Client: My target is a ComEC/Rec2 family competence protein from Bacillaceae: MRAGDGWKEGDARFSVLSPIGDEPNQNEASVVLYGELGPYKWLFTGDLGVEEEHKLIRRYPNVQVDVLKVGHHGSRSSTSREFLERIQPKLALLSVGKDNRYGHPHGEVVALLREHGVNMLRSDKNGQVIYSFSRKSGTFRWHSP

The starting minibinder is: EPPLFELRISDDKDGNLILILEKLPPEALKEFERLFKRLEKEAKKVGPKAMTVEVDKEKGEIIIKIYNKKNLQ

A model of the two together, with the target as the first chain:
């Protein structure tokens, strides 16, 4: 891969995979970010539902990542089986509700991630994940204010 | 070698995604500023507020907020 714009060797790269601005239904305005952050590939799905996930993998059939930030569709953490089978993340970041108003984390998503051998990091109600990286390494910390 | 960048990842209380890129060198900051400002402008075209981008050139930080669709209505 040729470095186009300057920082291929441990710097960050970002691409937006889904601003769906010309869709007839404007409710598809969620932003999906893909990032190459040091040695790991990241996907931030934001507020994708299952239908949008299917559209994403059809549009980008070769996308695979190391880390998935699991989004919230409405009030629920969301990911689908077909999506996970395509992108094959090794690690998923999940947020649990700060005030636990949704109860415990949705068991369906956790079960699906476990079934696919995906490791999970769950943030607590004030938690942040800090990913520190260079060209050759990336490490994760939890930050609880 | 020490880490060059930090990415801070959180959700706010409304379910919006907060990303903060920290310790960006000036050339990376400039490229990411250009990218994310373009995306912010395009997002406004399809919805009132899908993503916001704040840049702090003195600190080398970019703060990206990606709104949950429920917060756009």
């Amino acid at each position: 891969m040729r470095a186009g714009d300057g920082w291929k060797e441990g710097d960050a790269r970002f691409s937006v995979l889904s601003p769906i601005g010309d869709e007839p239904n404007q409710n598809e305005a969620s932003v999906v970010l893909y990032g190459e952050l040091g040695p790991y590939k990241w996907l931030f799905t934001g507020d994708l539902g299952v239908e949008e996930e299917h559209k994403l993998i059809r549009r980008y059939p070769n996308v695979q990542v190391d880390v998935l930030k699991v989004g919230h569709h409405g009030s629920r953490s969301s990911t689908s089986r077909e999506f996970l089978e395509r992108i094959q993340p090794k690690l998923a970041l999940l947020s649990v509700g700060k005030d636990n108003r949704y109860g415990h984390p949705h068991g369906e998503v956790v079960a699906l991630l476990r079934e696919h051998g995906v490791n999970m990091l769950r943030s607590d109600k004030n938690g942040q994940v800090i990913y520190s990286f260079s060209r050759k390494s990336g490490t994760f910390r939890w930050h609880s204010p | 070698e020490p880490p060059l960048f930090e990415l801070r990842i959180s959700d706010d209380k409304d379910g919006n995604l907060i990303l903060i890129l920290e310790k960006l060198p000036p050339e990376a900051l400039k490229e990411f500023e250009r990218l994310f400002k373009r995306l912010e402008k395009e997002a406004k075209k399809v919805g009132p507020k899908a993503m916001t981008v704040e840049v702090d050139k003195e600190k080398g930080e970019i703060i990206i907020k990606i709104y949950n669709k429920k917060n756009l209505q």

Where does it sit?

Consultant: Its first strand pairs with the target strand carrying V129, Y131 and F133. Its second strand covers target F44, its helix crosses target F14, V16 and L33, and a late loop reaches target D47. All structures and binding effects here are computed, not measured. Each candidate is compared with the reference, the best design so far.

Client: What does K13Y do? Binder K13 is in a loop, with no steady target contact.

Consultant: Predicted affinity holds level. The tyrosine only grazes target R101, probably too little to matter.

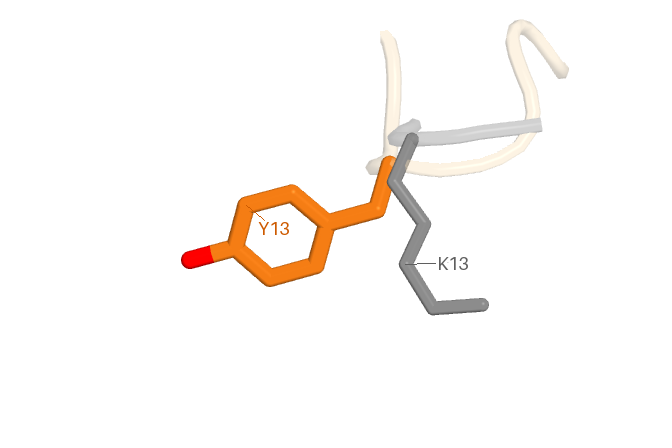
Binder K13Y, with no target residue near enough to draw; close-ups show old side chains gray, new ones orange and target residues blue. Only one of the repeated predictions is pictured each time, with dashes for its possible hydrogen bonds; only those that persist from model to model count as bonds in the text.

Client: And L17F? That second-strand leucine rests against target F44 and K69.

Consultant: It is expected to hurt. The phenylalanine keeps only target K69, and binder I9 also loses target F44. A rigid ring may fit poorly where leucine nestles in.

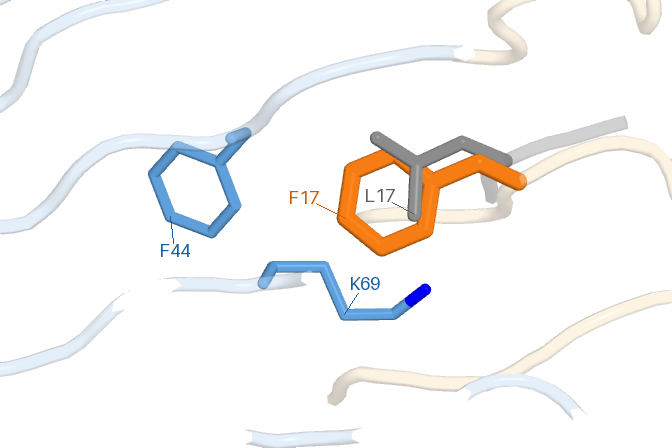
Binder L17F with target F44 and K69.

Client: How about A50T, at a binder loop position with no lasting contact?

Consultant: The ranking is essentially unchanged. Threonine brushes target V31, apparently adding little useful surface.

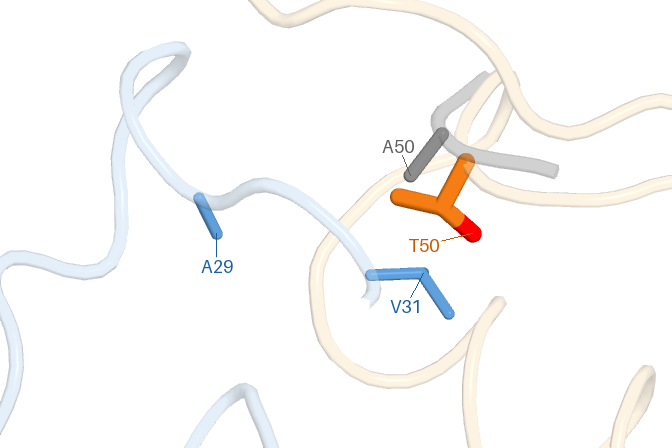
Binder A50T with target A29 and V31.

Client: Suppose E6W comes with N68Q. Binder E6, on the first strand, hydrogen-bonds to target S132 and forms a salt bridge with target R141. Binder N68 lies against target D47.

Consultant: The pair ranks about the same. Tryptophan lies on target I130 and S132, while glutamine stays on target D47. New packing may offset the lost polar bonds, though the two substitutions cannot be separated.

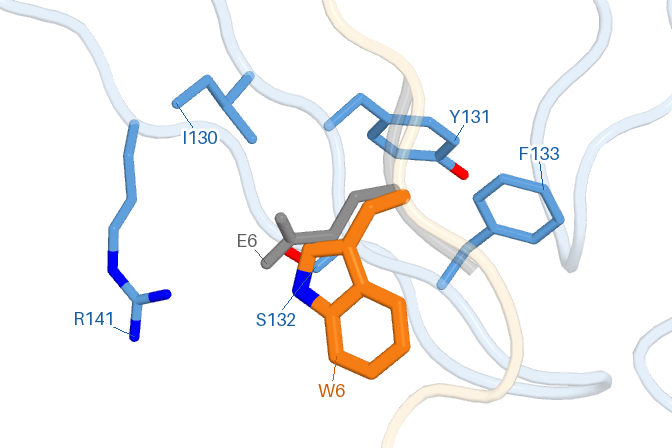
Binder E6W with target I130, S132 and R141.

Client: What about F32Y in the helix? The phenylalanine touches target W7, A12 and F14.

Consultant: No real change is predicted, so the starting design remains the reference. Tyrosine keeps those partners and hydrogen-bonds to the backbone of target A12. That bond may merely repay the cost of taking a hydroxyl out of water.

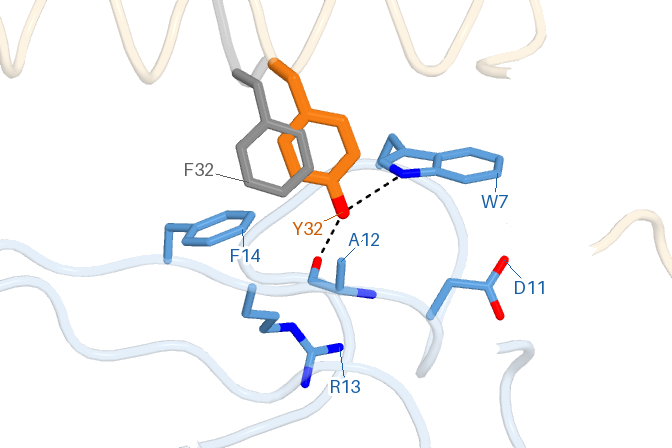
Binder F32Y with target W7, A12 and F14.

Client: Further along the helix, binder L39 sits on target V16. What happens with L39K?

Consultant: Predicted affinity falls. Lysine meets target M1 and forms a salt bridge with target D5, but leaves V16, while binder F32 and F36 both lose target F14. The ion pair seems a poor trade for that hydrophobic packing.

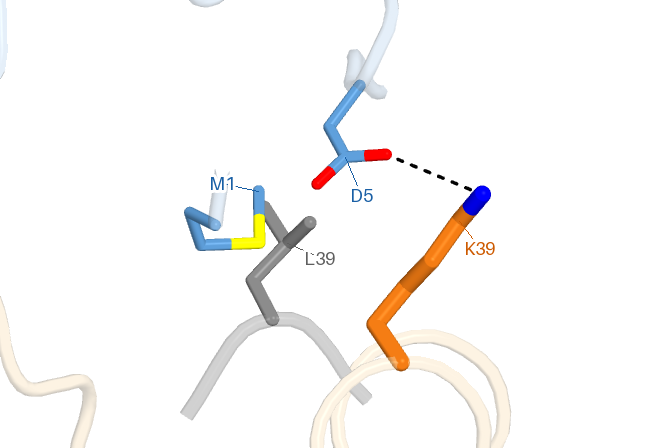
Binder L39K with target M1 and D5, the old binder laid onto the new pose.

Client: And L39R, replacing the same leucine on target V16?

Consultant: It is also expected to be a weaker binder. Arginine likewise reaches target M1 and D5, the pose shifts, and binder F32 loses target A12 and F14. Both results suggest that a long, charged side chain is a poor match for this nonpolar patch.

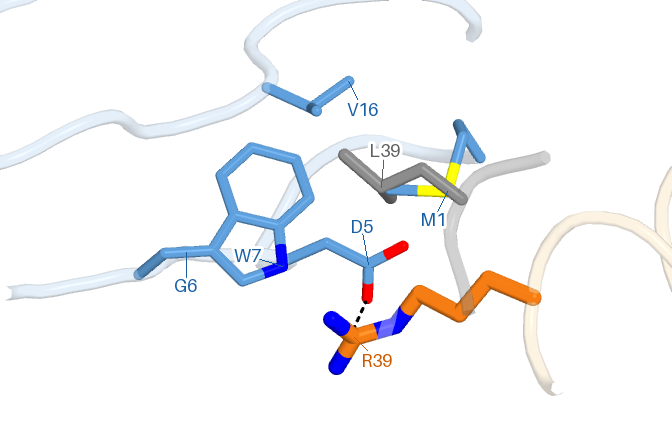
Binder L39R with target M1, D5 and V16.

Client: Does F5W change anything? Binder F5 touches target A12 and F133, and pairs with the F133 backbone.

Consultant: It ranks level with the reference. Tryptophan preserves all those contacts, so either ring appears adequate.

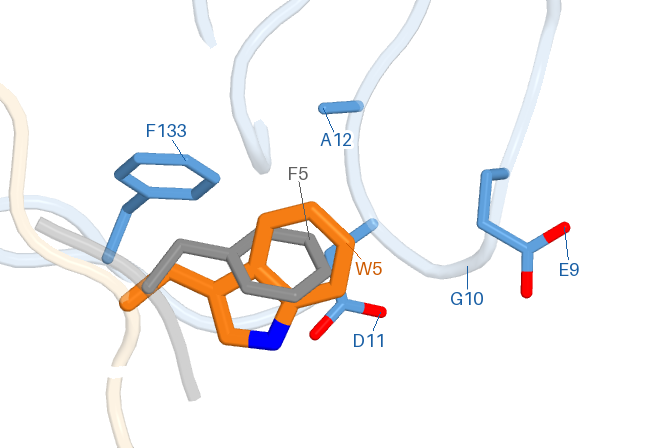
Binder F5W with target A12 and F133.

Client: Consider L19M with L35I. Binder L19, on the second strand, contacts target F44, and L35, in the helix, just skims target F14.

Consultant: Predicted affinity rises, and this candidate becomes the reference. Methionine spans target L33 and F44, while isoleucine meets target G6. The flexible methionine may fill the hydrophobic surface more fully, but neither substitution can take sole credit.

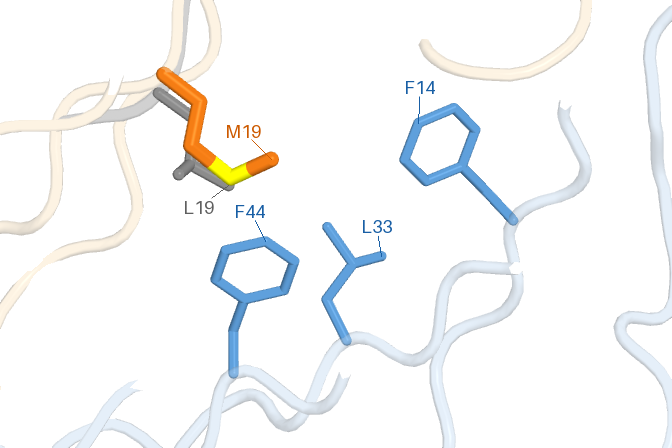
Binder L19M with target F14, L33 and F44.

Client: What of I9M with F36L? Binder I9 touches target W42, F44 and K69 and pairs with the backbone of target V129. Binder F36 rests on target F14.

Consultant: Together they are expected to hurt. Methionine keeps target W42 and gains L93, but loses the other contacts, including the backbone bond. The smaller leucine stays on target F14. Weaker strand pairing or thinner helix packing could be responsible.

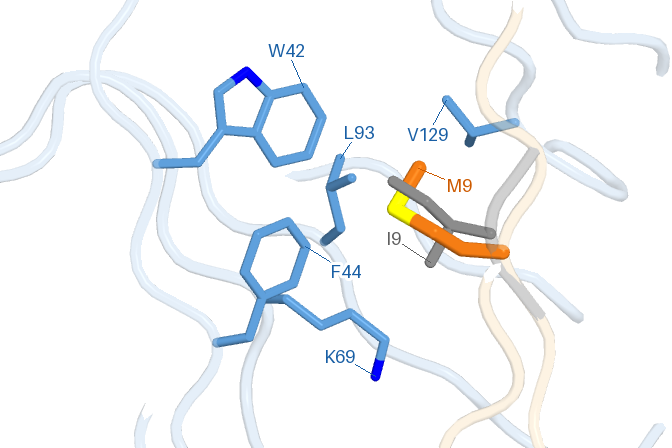
Binder I9M with target W42, F44, K69, L93 and V129.

Client: What does F32Y do alongside M19 and I35? Binder F32 still touches target W7, A12 and F14.

Consultant: Here it ranks better, so the reference now carries L19M, L35I and F32Y. Tyrosine itself keeps only target F14, which hardly explains the gain. However, binder I35 now meets target F14, binder L7 meets target Y131, and binder R38 forms a salt bridge with target D11. The helix may settle differently, which would explain why the effect depends on the accompanying substitutions.

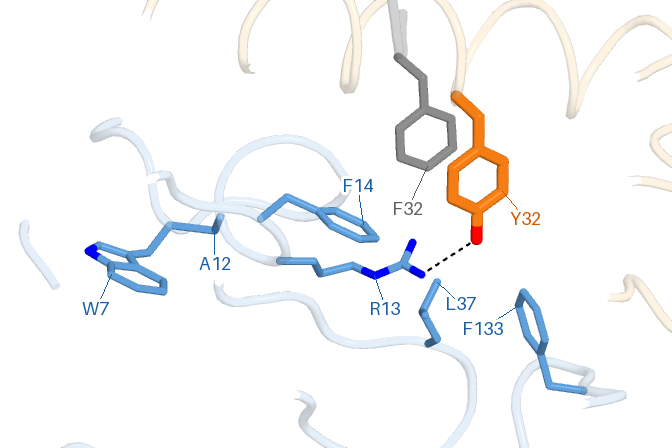
Binder F32Y with target W7, A12 and F14.

Client: And I9M alone? In this reference, binder I9 touches target W42 and K69 and pairs with target V129.

Consultant: Predicted affinity barely moves, and I9 stays. Methionine contacts target W42, L93 and V129, with the backbone bond intact. This casts suspicion on F36L in the earlier pair, although the reference has changed since then.

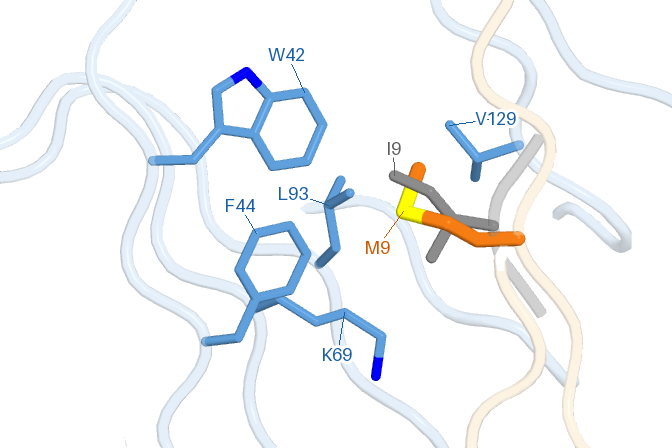
Binder I9M with target W42, L93 and V129.

Client: How does K70R fare? That binder loop lysine only brushes target D47 and H73.

Consultant: It is expected neither to help nor to hurt. Arginine keeps the charge and scarcely reaches target D47, so the position looks peripheral.

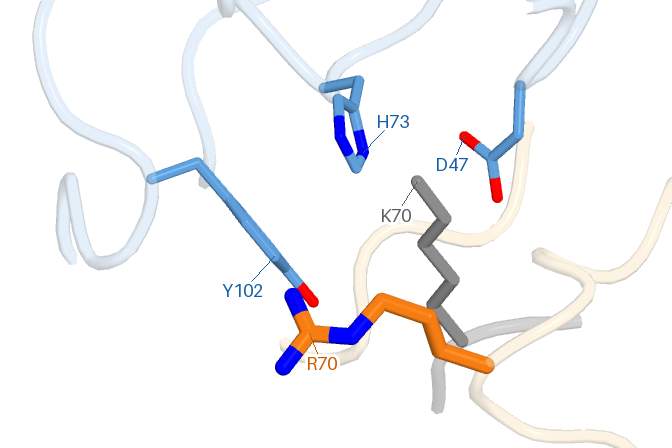
Binder K70R with target D47, H73 and Y102.

Client: Take R34K with L72K. Binder R34, in the helix, forms a salt bridge with target D11. Binder L72, in a loop, has no steady contact.

Consultant: This candidate ranks worse. Binder K72 hydrogen-bonds to the backbone of target A29, but K34 holds no steady contact, and binder R38 also loses its bridge to target D11. Losing both bridges is a plausible cause, though L72K could contribute.

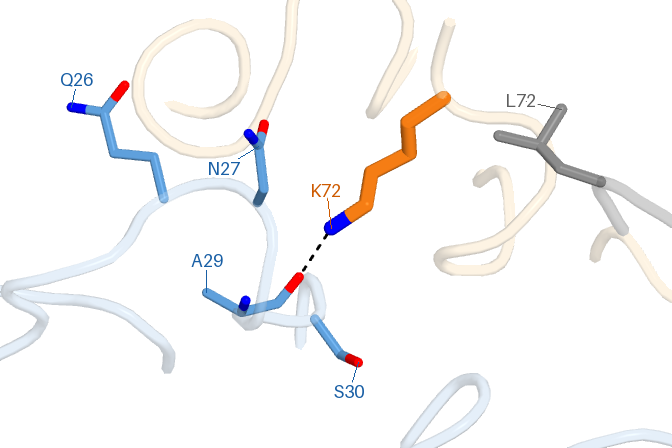
Binder L72K with target Q26, N27, A29 and S30, the old binder laid onto the new pose.

Client: What if R34H alone replaces the arginine that bridges to target D11?

Consultant: Predicted affinity falls sharply. Histidine makes no steady contact, and the bridge from binder R38 disappears again. Binder I35 loses target F14, and binder L39 loses target L33. Since neither lysine nor histidine holds target D11, arginine's reach and forked, charged tip probably help anchor the helix.

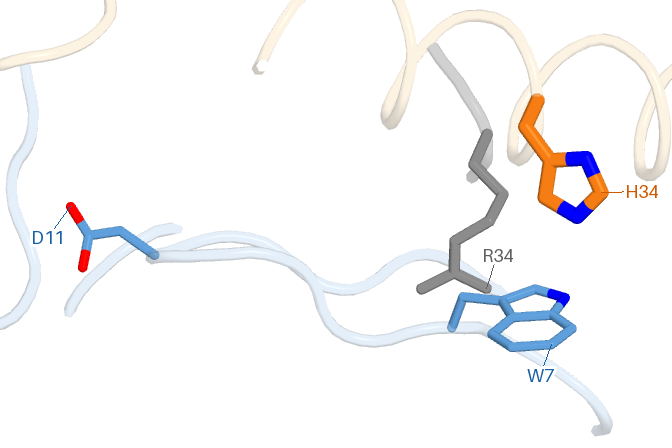
Binder R34H with target W7 and D11.

Client: And P2R with I9M? Binder P2 grazes target S134, while binder I9 touches target W42 and K69 and pairs with V129.

Consultant: That is expected to be a much weaker binder. Arginine still only grazes target S134, and methionine makes the same contacts as it does alone. Elsewhere, binder R8 loses its hydrogen bond to target Q128, binder L7 its packing on target Y131, and binder D11 its bridge to target K69. Because I9M alone is neutral in this reference, P2R is implicated, at least in this pairing. Proline's rigidity may steady the entry to the first strand.

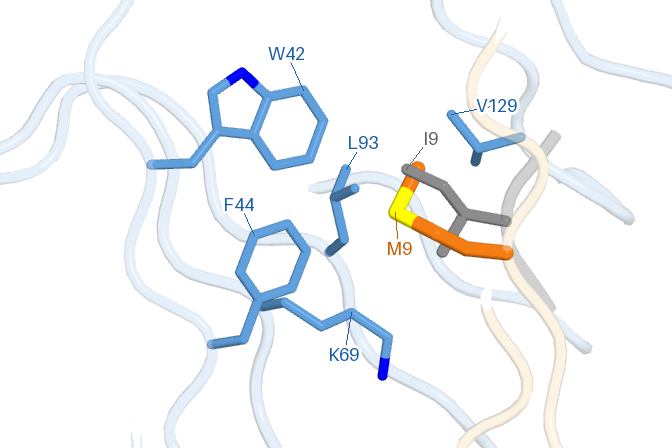
Binder I9M with target W42, F44, K69, L93 and V129.

Client: What about V46I? This helix valine touches target S18 and V31.

Consultant: It ranks much like the reference. Isoleucine keeps target S18 but loses V31, so the extra carbon seems to buy nothing.

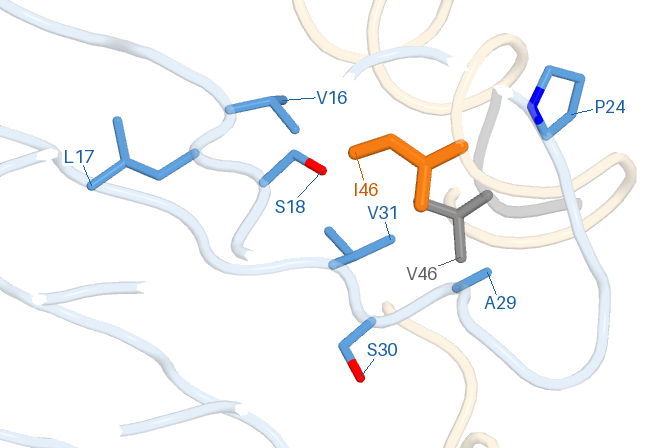
Binder V46I with target S18 and V31.

Client: Which design comes out best overall?

Consultant: The one carrying L19M, F32Y and L35I. It ranks far better than the start, with a confidently predicted interface: EPPLFELRISDDKDGNLIMILEKLPPEALKEYERIFKRLEKEAKKVGPKAMTVEVDKEKGEIIIKIYNKKNLQ

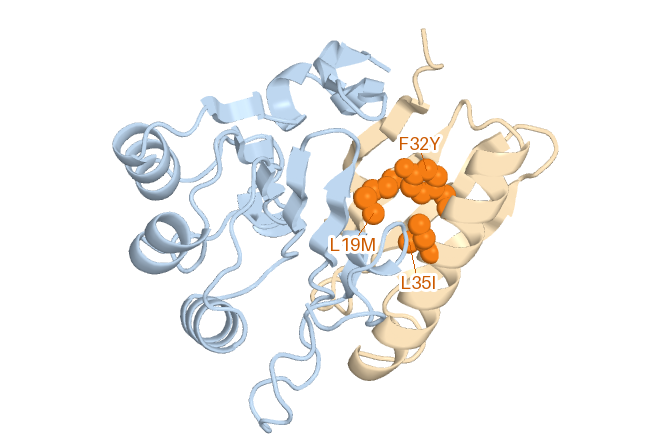
The final complex, with the target pale blue, the binder pale orange and side chains that differ from the start as orange spheres.

Client: So what does this target want from a binder?

Consultant: The predictions favor a strand whose positions 5, 7 and 9 pair with the backbone of target F133, Y131 and V129. Either tested ring serves at binder position 5, and isoleucine or methionine at 9. Beside that strand, they favor nonpolar side chains on target F44, with leucine at binder 17 and methionine at 19.

On the helix, they favor binder Y32, in company with M19 and I35, and L39 covering the patch around target F14 and V16. Binder R34 and R38 supply the positive charges for target D11.

They argue against phenylalanine at binder 17, a positive charge at 39 and replacing R34. Less directly, they caution against replacing binder P2 or shrinking F36. The substitutions tried at binder 13, 46, 50 and 70 make little predicted difference.